Mutating a nanobody against a DNA polymerase V subunit

A tryptophan, the only one in its chain, sits on a strand within the site studied here. The target is the autoproteolytic subunit of translesion error-prone DNA polymerase V from Candidatus Dojkabacteria bacterium, possibly a single domain of it, and the binder is a 114-residue nanobody. All structures and binding effects described here are computed predictions, not measurements.

Target sequence: MHLIKPKKQQSKKQILFLSPVQAGFPNPADGDIESMLDLNEYLIEHPAATYFVKVKGNSMQDVHIYDGDILIVDRSLEPRHDAIVVASIDGDFTVKRLYKKDGKVKLIPANKDFSDITPKEYEDFQIWGVVKHVIHSY

Starting nanobody: QVQLVESGGGLVQVGGSLRLSCVVSGSTFSTYAVGWYRQAPGKRREMVADIMSNGITFYAGSVKGRFTISRDNAKKTSYLQMNNVKPEDTGVYYCRLSNVNTYWGQGTQVTVSS

Folding the sequences together gives this model.
Amino acid sequence: MHLIKPKKQQSKKQILFLSPVQAGFPNPADGDIESMLDLNEYLIEHPAATYFVKVKGNSMQDVHIYDGDILIVDRSLEPRHDAIVVASIDGDFTVKRLYKKDGKVKLIPANKDFSDITPKEYEDFQIWGVVKHVIHSY
Amino acid sequence: QVQLVESGGGLVQVGGSLRLSCVVSGSTFSTYAVGWYRQAPGKRREMVADIMSNGITFYAGSVKGRFTISRDNAKKTSYLQMNNVKPEDTGVYYCRLSNVNTYWGQGTQVTVSS
């Protein structure tokens, strides 16, 4: 697993248009500018605990996480039921949906061609972090 | 009942050193990651350092090279060695035990004086 820490950089604000794209192209002169956006401020709530993780494989494609995507992962968040998490099982990292309900814990792929994972007692199982955002490039 | 008790906080001069301890009871400890967080007055709690169950460590950029996190699974204890402390290091330091569930200690105050 390759981990990339966000670098601290000067704030670079860009225009955020709140109008839907299908409603036509926003026009700054007509008051369509809703705010300014710095992607680091928007995407990264806890910089010291946030990492970028590159996705390998297709086990999460039904939640629009594809091979080659970049995950923004926050290690400071408590993993809740149904969160998308990066987990480690005996040092092997995986991205799955966390099932954490009624005393049961398992990792659920978002792809019917993959099986659920129930960590075994002899395995070193860790929830490494909670996925907050996905960056998908075409 | 999982309990985390931090100790070792206090007053330290700029450039000095301090060692924090977090003793854990009521868990297997060895299956959890251990984290140290700090909260300065008027600021949000932020990660300082973290150590996975397999010993892999992570540090905030502001403390890397100055602080060292470690764990002793036999003693169910994590240590945060704070070297070359700065005024910015002042705050309440909390121990966090995390896996599927997350547990916090009550915190220990560190005050860096010039």
């Amino acid at each position: 697993m390759h981990l990339i820490k966000p670098k601290k950089q000067q704030s670079k604000k860009q225009i955020l248009f709140l109008s839907p794209v299908q409603a036509g192209f926003p026009n700054p002169a007509d008051g369509d500018i809703e705010s300014m956006l710095d992607l680091n401020e928007y995407l990264i709530e806890h910089p010291a605990a946030t990492y970028f993780v590159k996705v390998k494989g297709n086990s999460m494609q039904d939640v629009h996480i594809y091979d080659g995507d970049i995950l923004i992962v926050d290690r400071s968040l408590e993993p809740r039921h149904d969160a998308i998490v990066v987990a480690s099982i005996d040092g092997d990292f995986t991205v799955k949906r966390l099932y954490k309900k009624d005393g049961k814990v398992k990792l659920i792929p978002a792809n019917k061609d993959f099986s659920d994972i129930t960590p075994k007692e002899y395995e070193d199982f860790q929830i490494w972090g909670v996925v907050k955002h996905v960056i998908h490039s075409y | 009942q999982v309990q985390l008790v931090e100790s070792g906080g206090g007053l330290v001069q700029v450039g000095g050193s301090l060692r924090l301890s977090c003793v854990v009871s009521g868990s297997t400890f060895s299956t959890y990651a251990v984290g140290w967080y700090r909260q300065a007055p008027g600021k949000r709690r932020e990660m300082v350092a973290d150590i996975m169950s397999n010993g892999i460590t992570f540090y905030a950029g502001s403390v890397k090279g100055r602080f060292t996190i470690s764990r002793d699974n036999a003693k169910k204890t994590s240590y945060l060695q704070m070297n070359n402390v700065k005024p910015e290091d002042t705050g309440v330091y909390y121990c966090r035990l995390s896996n599927v569930n997350t547990y916090w200690g009550q915190g220990t105050q560190v005050t860096v004086s010039s």

Numbering is sequential along each chain, and residues belong to the nanobody unless marked as the target's. Among the binding loops (CDRs) of the starting model, CDR1 lies by target Gln126, CDR2 meets target Arg75 and Trp128, and CDR3 reaches target Lys100, Phe125 and Ile127. Framework residues touch the target loops around Glu45 and Ser76. Each step is compared with the current lead, the best design so far.

1. Problem: What does p.Val100Gln do in CDR3? Solution: It is expected to reduce affinity, so valine stays. Val100 rests against target Lys100, Val105 and Phe125. Glutamine keeps the backbone hydrogen bond to target Lys100 but packs only against target Val105, and neighbouring Asn101 loses its hydrogen bond to the same lysine. A polar amide probably suits this largely hydrophobic patch less well.

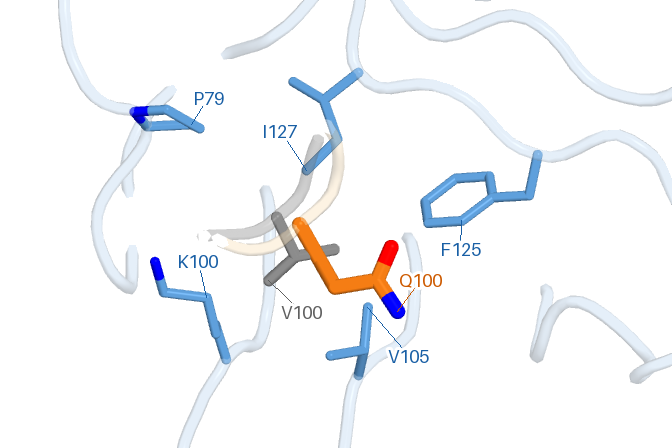
Close-up of p.Val100Gln, with the old side chain in gray, the new one in orange and target residues, including Lys100, Val105 and Phe125, in blue. Dashes in these pictures mark polar contacts in a single prediction; the description keeps to bonds found in a majority of the models.

2. Problem: How does the CDR2 pair p.Met52Gln/p.Phe58Gln fare? Solution: It underperforms badly in silico and is dropped. Met52 and Phe58 both lie against target Trp128, and Phe58 also reaches target Leu3, Tyr51 and Arg75. The variant cannot be placed reliably on the target. Losing hydrophobic cover over the tryptophan is a plausible cause, although this step does not separate the mutations.

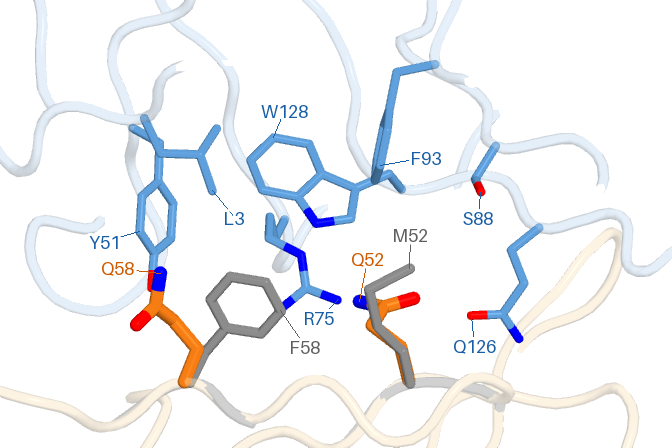
The p.Met52Gln/p.Phe58Gln variant laid onto the earlier design's pose, beside target Leu3, Tyr51, Arg75 and Trp128.

3. Problem: What follows from p.Tyr32Asn/p.Thr102Asp, in CDR1 and CDR3? Solution: The result is a far poorer predicted binder and is set aside. Tyr32 only grazes target Gln126, while Thr102 leans on target Glu78. No dependable complex emerges for the variant, but an aspartate at position 102 would bring negative charge beside that glutamate, which suggests repulsion.

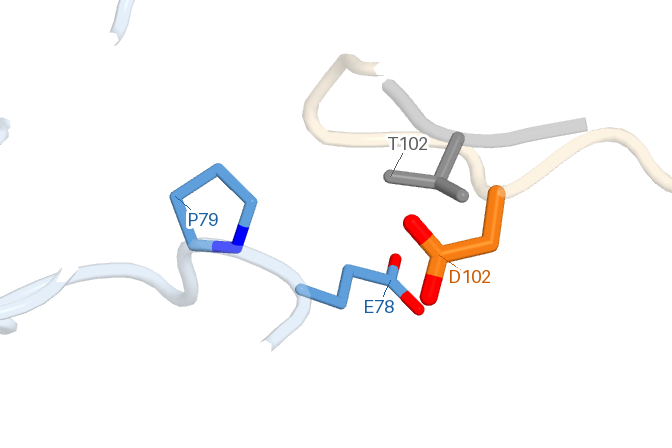
The p.Thr102Asp mutation beside target Glu78 and Pro79.

4. Problem: What is the effect of p.Asn54Ser in CDR2? Solution: It is predicted to be neutral, and the current lead stands. Asparagine and serine each make only glancing contact with target Asp124, so exchanging these small polar residues appears to give up little and add little.

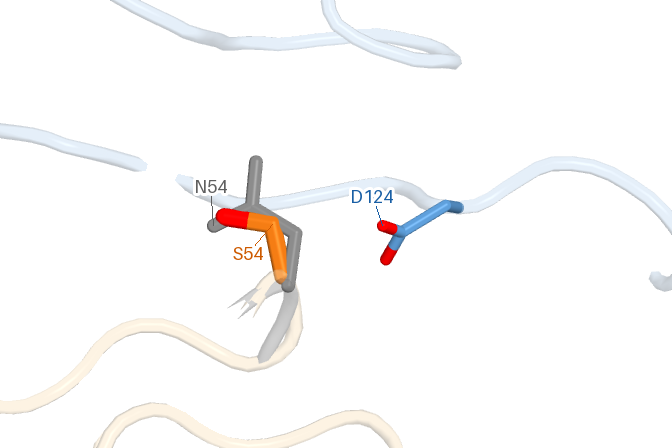
The p.Asn54Ser mutation next to target Asp124.

5. Problem: How does p.Met52Gln/p.Ser98Ala, in CDR2 and CDR3, compare? Solution: The pair is predicted to be deleterious and is not kept. Where methionine packs against target Trp128, glutamine merely brushes that ring and target Arg75. Position 98 stays at the fringe of target Gln126 with either side chain. The lost packing on the tryptophan is therefore the likelier cause, though neither mutation is tested alone.

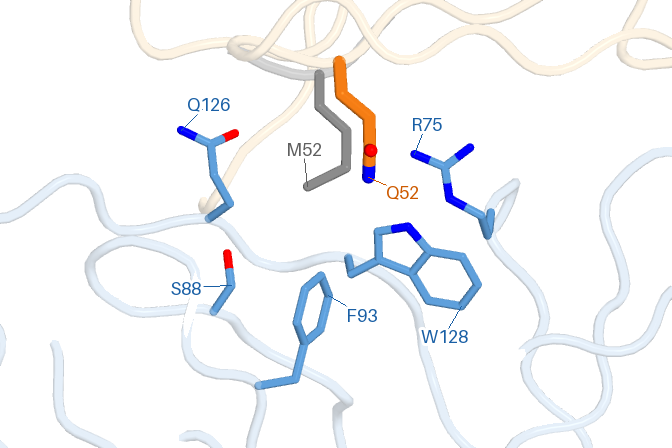
The p.Met52Gln mutation with target Arg75, Phe93 and Trp128.

6. Problem: What happens with p.Met52Val/p.Asn54Lys in CDR2? Solution: Affinity is expected to fall sharply, so the current lead remains. Met52 reaches target Trp128 and Asn54 skims target Asp124, whereas the variant has no trustworthy binding arrangement. Valine is hydrophobic but may be too short to reach the ring. The long, charged lysine could also be responsible.

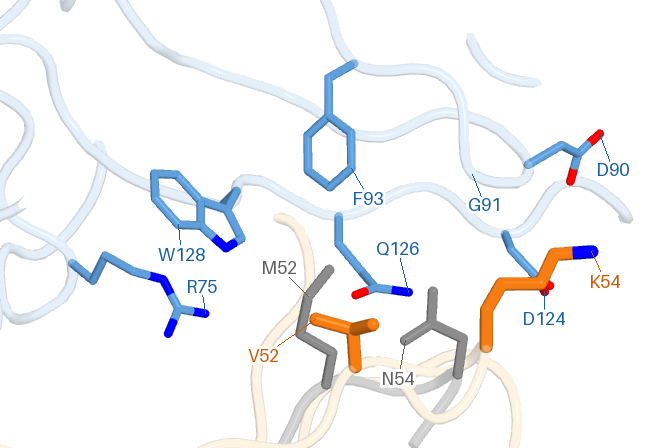
The p.Met52Val/p.Asn54Lys mutations near target Phe93, Asp124 and Trp128.

7. Problem: What does p.Asp50Ser do in CDR2? Solution: This single mutation is predicted to be strongly deleterious, and aspartate is retained. Asp50 forms a salt bridge with target Arg75, which a short, uncharged serine cannot reproduce. The variant's position on the target becomes uncertain, suggesting that this charge pair anchors the interface.

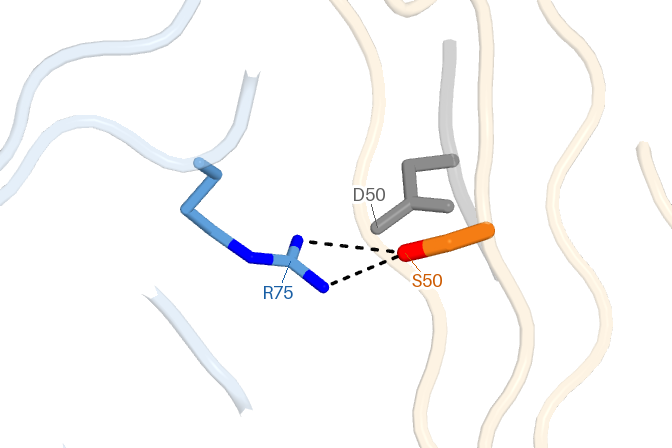
The p.Asp50Ser mutation facing target Arg75.

8. Problem: How does p.Asn99Asp in CDR3 turn out? Solution: It underperforms by a wide margin in silico and is discarded. Asn99 hydrogen-bonds to the backbone of target Phe125 and Ile127, and the variant yields no convincing complex. Aspartate has nearly the same shape, but its side chain is charged and cannot donate a hydrogen bond. The target strand probably needs the donor that the amide supplies.

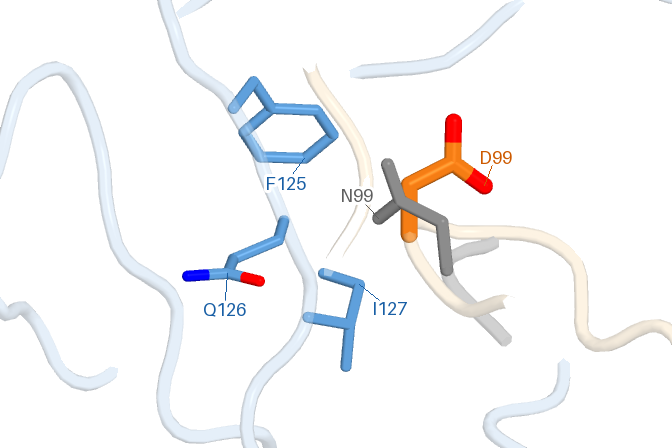
The p.Asn99Asp mutation alongside target Phe125, Gln126 and Ile127.

9. Problem: What comes of the CDR3 pair p.Asn99His/p.Val100Tyr? Solution: It gives a much poorer predicted binder and is left behind. In the current lead, Asn99 bonds to the target backbone and Val100 fits against target Lys100, Val105 and Phe125. The variant is not placed with any certainty. Larger rings may crowd this close approach, but either mutation could account for the loss.

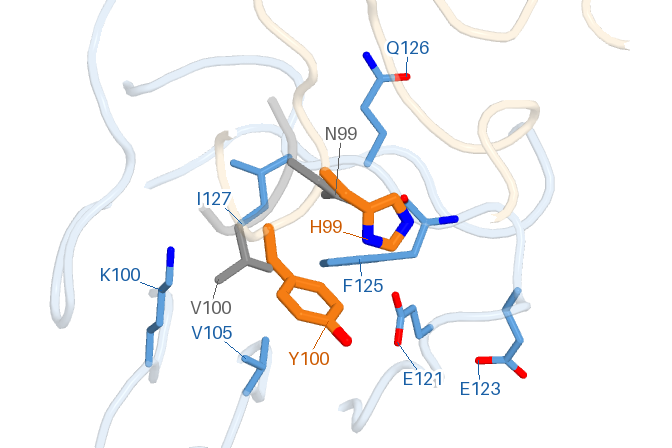
The p.Asn99His/p.Val100Tyr mutations among target Lys100, Val105, Phe125 and Ile127.

10. Problem: How does p.Ala33Gln/p.Thr102Leu, in CDR1 and CDR3, fare? Solution: It is expected to enhance affinity and becomes the current lead. Ala33 hardly reaches target Gln126, whereas glutamine packs against it and hydrogen-bonds to target Arg75 and the backbone of target Ile127. Leu102 rests on target Glu78 as threonine did. Meanwhile Thr31 loses its backbone hydrogen bond to target Gln126, and Arg96 loses its packing on target Ser76 and its bond to the backbone of target Leu77. Filling the space at position 33 may outweigh those losses, though leucine may contribute too.

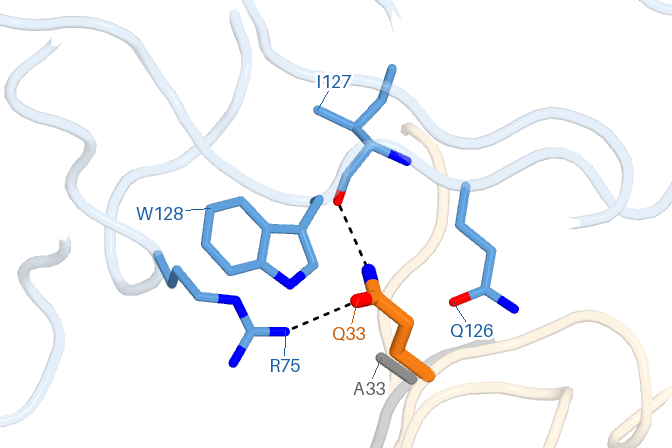
The p.Ala33Gln mutation with target Arg75, Gln126, Ile127 and Trp128.

11. Problem: What is the effect of p.Gln33Thr/p.Ser53Arg, in CDR1 and CDR2? Solution: The pair is predicted to be severely deleterious and is not adopted. It replaces both the newly added glutamine and a serine that hydrogen-bonds to target Asp124 and Gln126, and no reliable binding geometry results. Threonine may fall short of the target, or arginine may be too bulky for the serine's place.

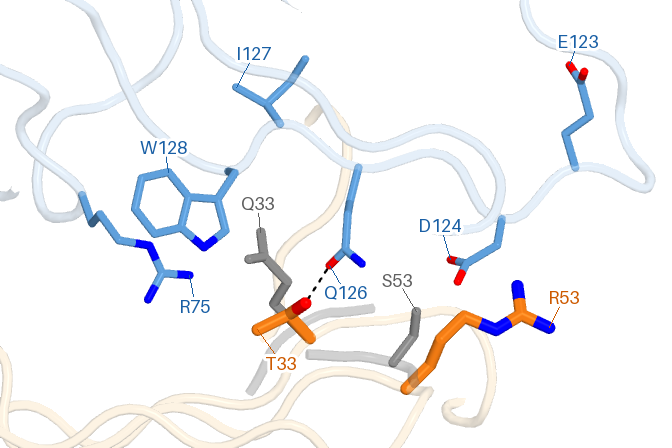
The p.Gln33Thr/p.Ser53Arg mutations near target Arg75, Asp124 and Gln126.

12. Problem: What does p.Tyr32Asn do alone? Solution: Predicted affinity is about unchanged, and tyrosine stays. Either side chain only skirts target Gln126. Relative to the current lead, Asn99 gains a hydrogen bond to the backbone of target Ile127, and Val100 shifts its packing from target Phe125 to Ile127. This tolerance points toward p.Thr102Asp as the trouble in step 3, although the background differs.

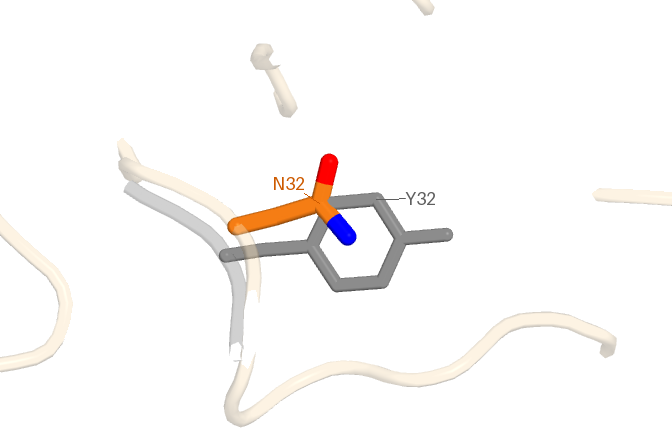
The p.Tyr32Asn mutation, with no target residue close enough to be drawn.

13. Problem: How does p.Gln33Glu/p.Ser53Glu compare? Solution: It is a far poorer predicted binder, so the current lead holds. Gln33 and Ser53 both hydrogen-bond to the target stretch from Asp124 to Ile127, while the variant's contacts cannot be assigned with confidence. Glutamate side chains lack the donors of the residues they replace, and Glu53 could be repelled by target Asp124.

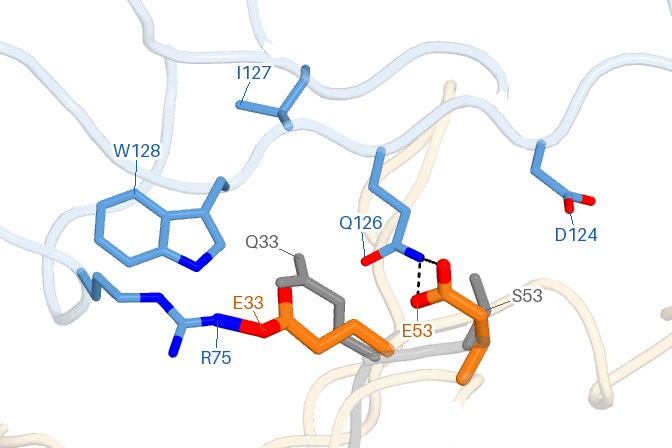
The p.Gln33Glu/p.Ser53Glu mutations beside target Arg75, Asp124, Gln126 and Ile127.

14. Problem: What follows from p.Gln33Leu in CDR1? Solution: It outperforms the current lead in silico and is carried forward. Glutamine's hydrogen bonds to target Arg75 and Ile127 disappear, as does its packing on target Gln126, and Leu33 instead bonds to that target residue through its own backbone. These contacts do not readily explain the gain. A nonpolar side chain may simply cost less to remove from water than an amide does.

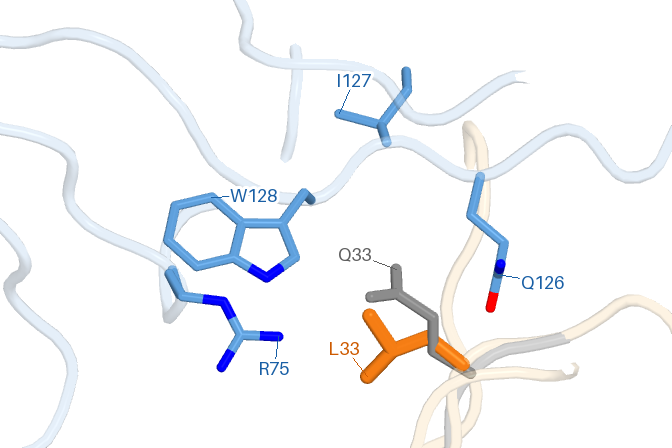
The p.Gln33Leu mutation with target Arg75, Gln126, Ile127 and Trp128.

15. Problem: What happens with p.Val100Leu in CDR3? Solution: The mutation is predicted to be neutral, and valine is kept. Leucine preserves the backbone hydrogen bond to target Lys100 and the packing against target Lys100, Val105 and Phe125, but loses contact with target Ile127. The patch seems to accept a slightly larger aliphatic group here without rewarding it.

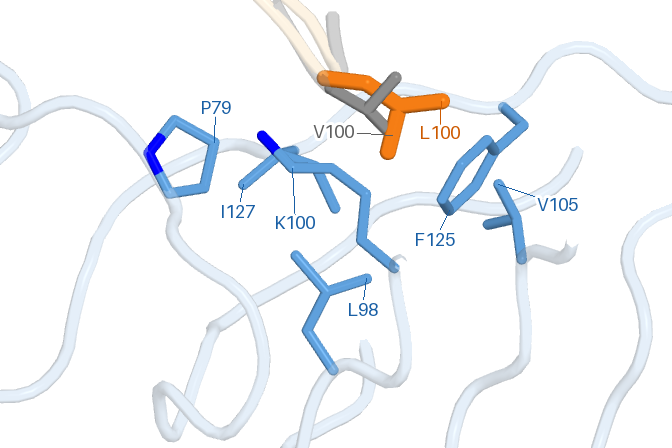
The p.Val100Leu mutation among target Lys100, Val105, Phe125 and Ile127.

16. Problem: How does the combination p.Asn54Ser/p.Val100Leu turn out? Solution: It roughly matches the current lead in silico and does not replace it. Asn54 lightly touches target Gly91 and Asp124, and serine brushes only the latter. Leu100 behaves as in step 15. The result agrees with the neutral prediction for each mutation alone.

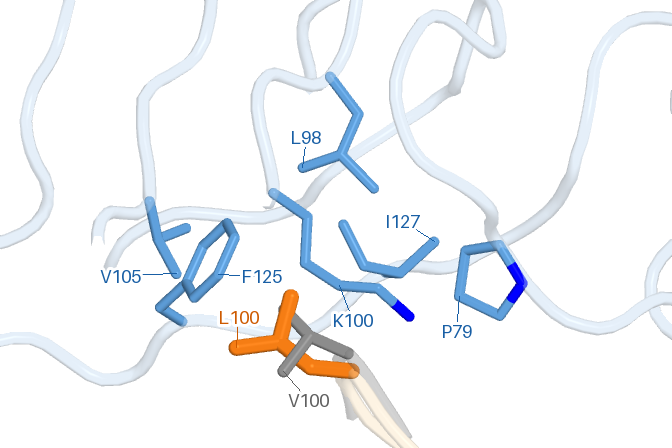
The p.Val100Leu mutation near target Lys100, Val105 and Phe125.

17. Problem: What comes of p.Leu33Ile/p.Ser53Gly, in CDR1 and CDR2? Solution: The pair is predicted to be beneficial and gives the new current lead. Ile33 packs against target Gln126 and Trp128, in place of leucine's backbone hydrogen bond. Gly53 gives up serine's side-chain bonds to target Asp124 and Gln126 but keeps its backbone bond to the latter. Asn99 also gains packing on target Gln126, while Val100 loses contact with target Phe125. Isoleucine's branching may fit the tryptophan better, and glycine may let the loop settle, but their shares are unknown.

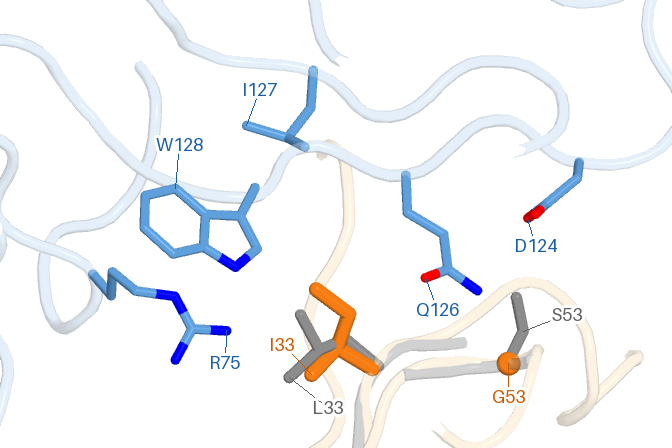
The p.Leu33Ile/p.Ser53Gly mutations beside target Asp124, Gln126 and Trp128.

18. Problem: What is the effect of combining p.Tyr32Asn/p.Val100Leu? Solution: It is expected to reduce affinity greatly and is rejected. Position 32 still only grazes target Gln126. Leu100 keeps valine's contacts and adds packing on target Leu98, but Asn101 loses its hydrogen bond to target Lys100, as in step 1. That loss may contribute, yet it hardly explains so large a drop. Mutations that are neutral in earlier leads need not stay neutral together or in a new background.

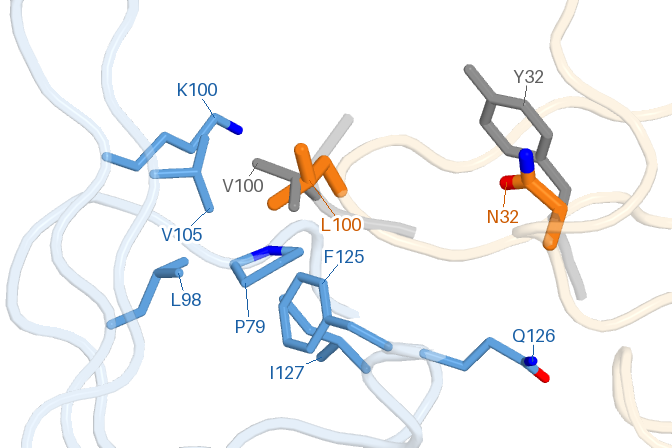
The p.Tyr32Asn/p.Val100Leu mutations with target Leu98, Lys100, Val105 and Gln126.

The best design overall comes from step 17 and carries p.Ala33Ile/p.Ser53Gly/p.Thr102Leu relative to the start. It is a far better predicted binder than the starting nanobody, and its interface is modelled with confidence.

Final nanobody: QVQLVESGGGLVQVGGSLRLSCVVSGSTFSTYIVGWYRQAPGKRREMVADIMGNGITFYAGSVKGRFTISRDNAKKTSYLQMNNVKPEDTGVYYCRLSNVNLYWGQGTQVTVSS

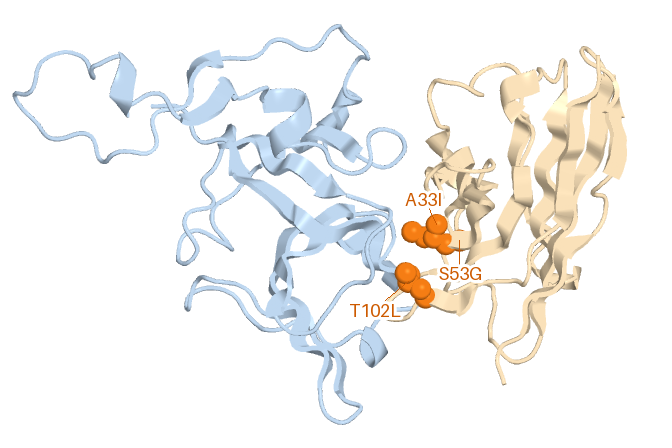
The whole final complex, with the target in pale blue, the nanobody in pale orange and side chains that differ from the start as orange spheres.

For this target, the predictions favor hydrophobic cover over its Trp128, supplied by Ile33, Met52 and Phe58, with Met52 also reaching target Phe93. They also favor precise polar partners: acidic Asp50 for target Arg75, and the neutral amide of Asn99 for the backbone of target Phe125 and Ile127. Single mutations support these polar roles, whereas the evidence for Met52 and Phe58 comes from paired changes.

The preferred models have a small residue at position 53, a compact aliphatic one at 100 and an uncharged one at 102, and they keep Asn101 bonded to target Lys100. Tyr37, Arg44, Met47 and Arg96 contact the target loops, including a salt bridge from Arg44 to target Glu45, but remain untested. Position 54 tolerates serine.

The predictions argue against removing the charge at 50, adding a negative charge at 99 or placing glutamine at 100. On the less certain evidence of paired mutations, they also disfavor polar replacements at 52 and 58, large charged residues at 53, bulky rings at 99 and 100, and an acid facing target Glu78.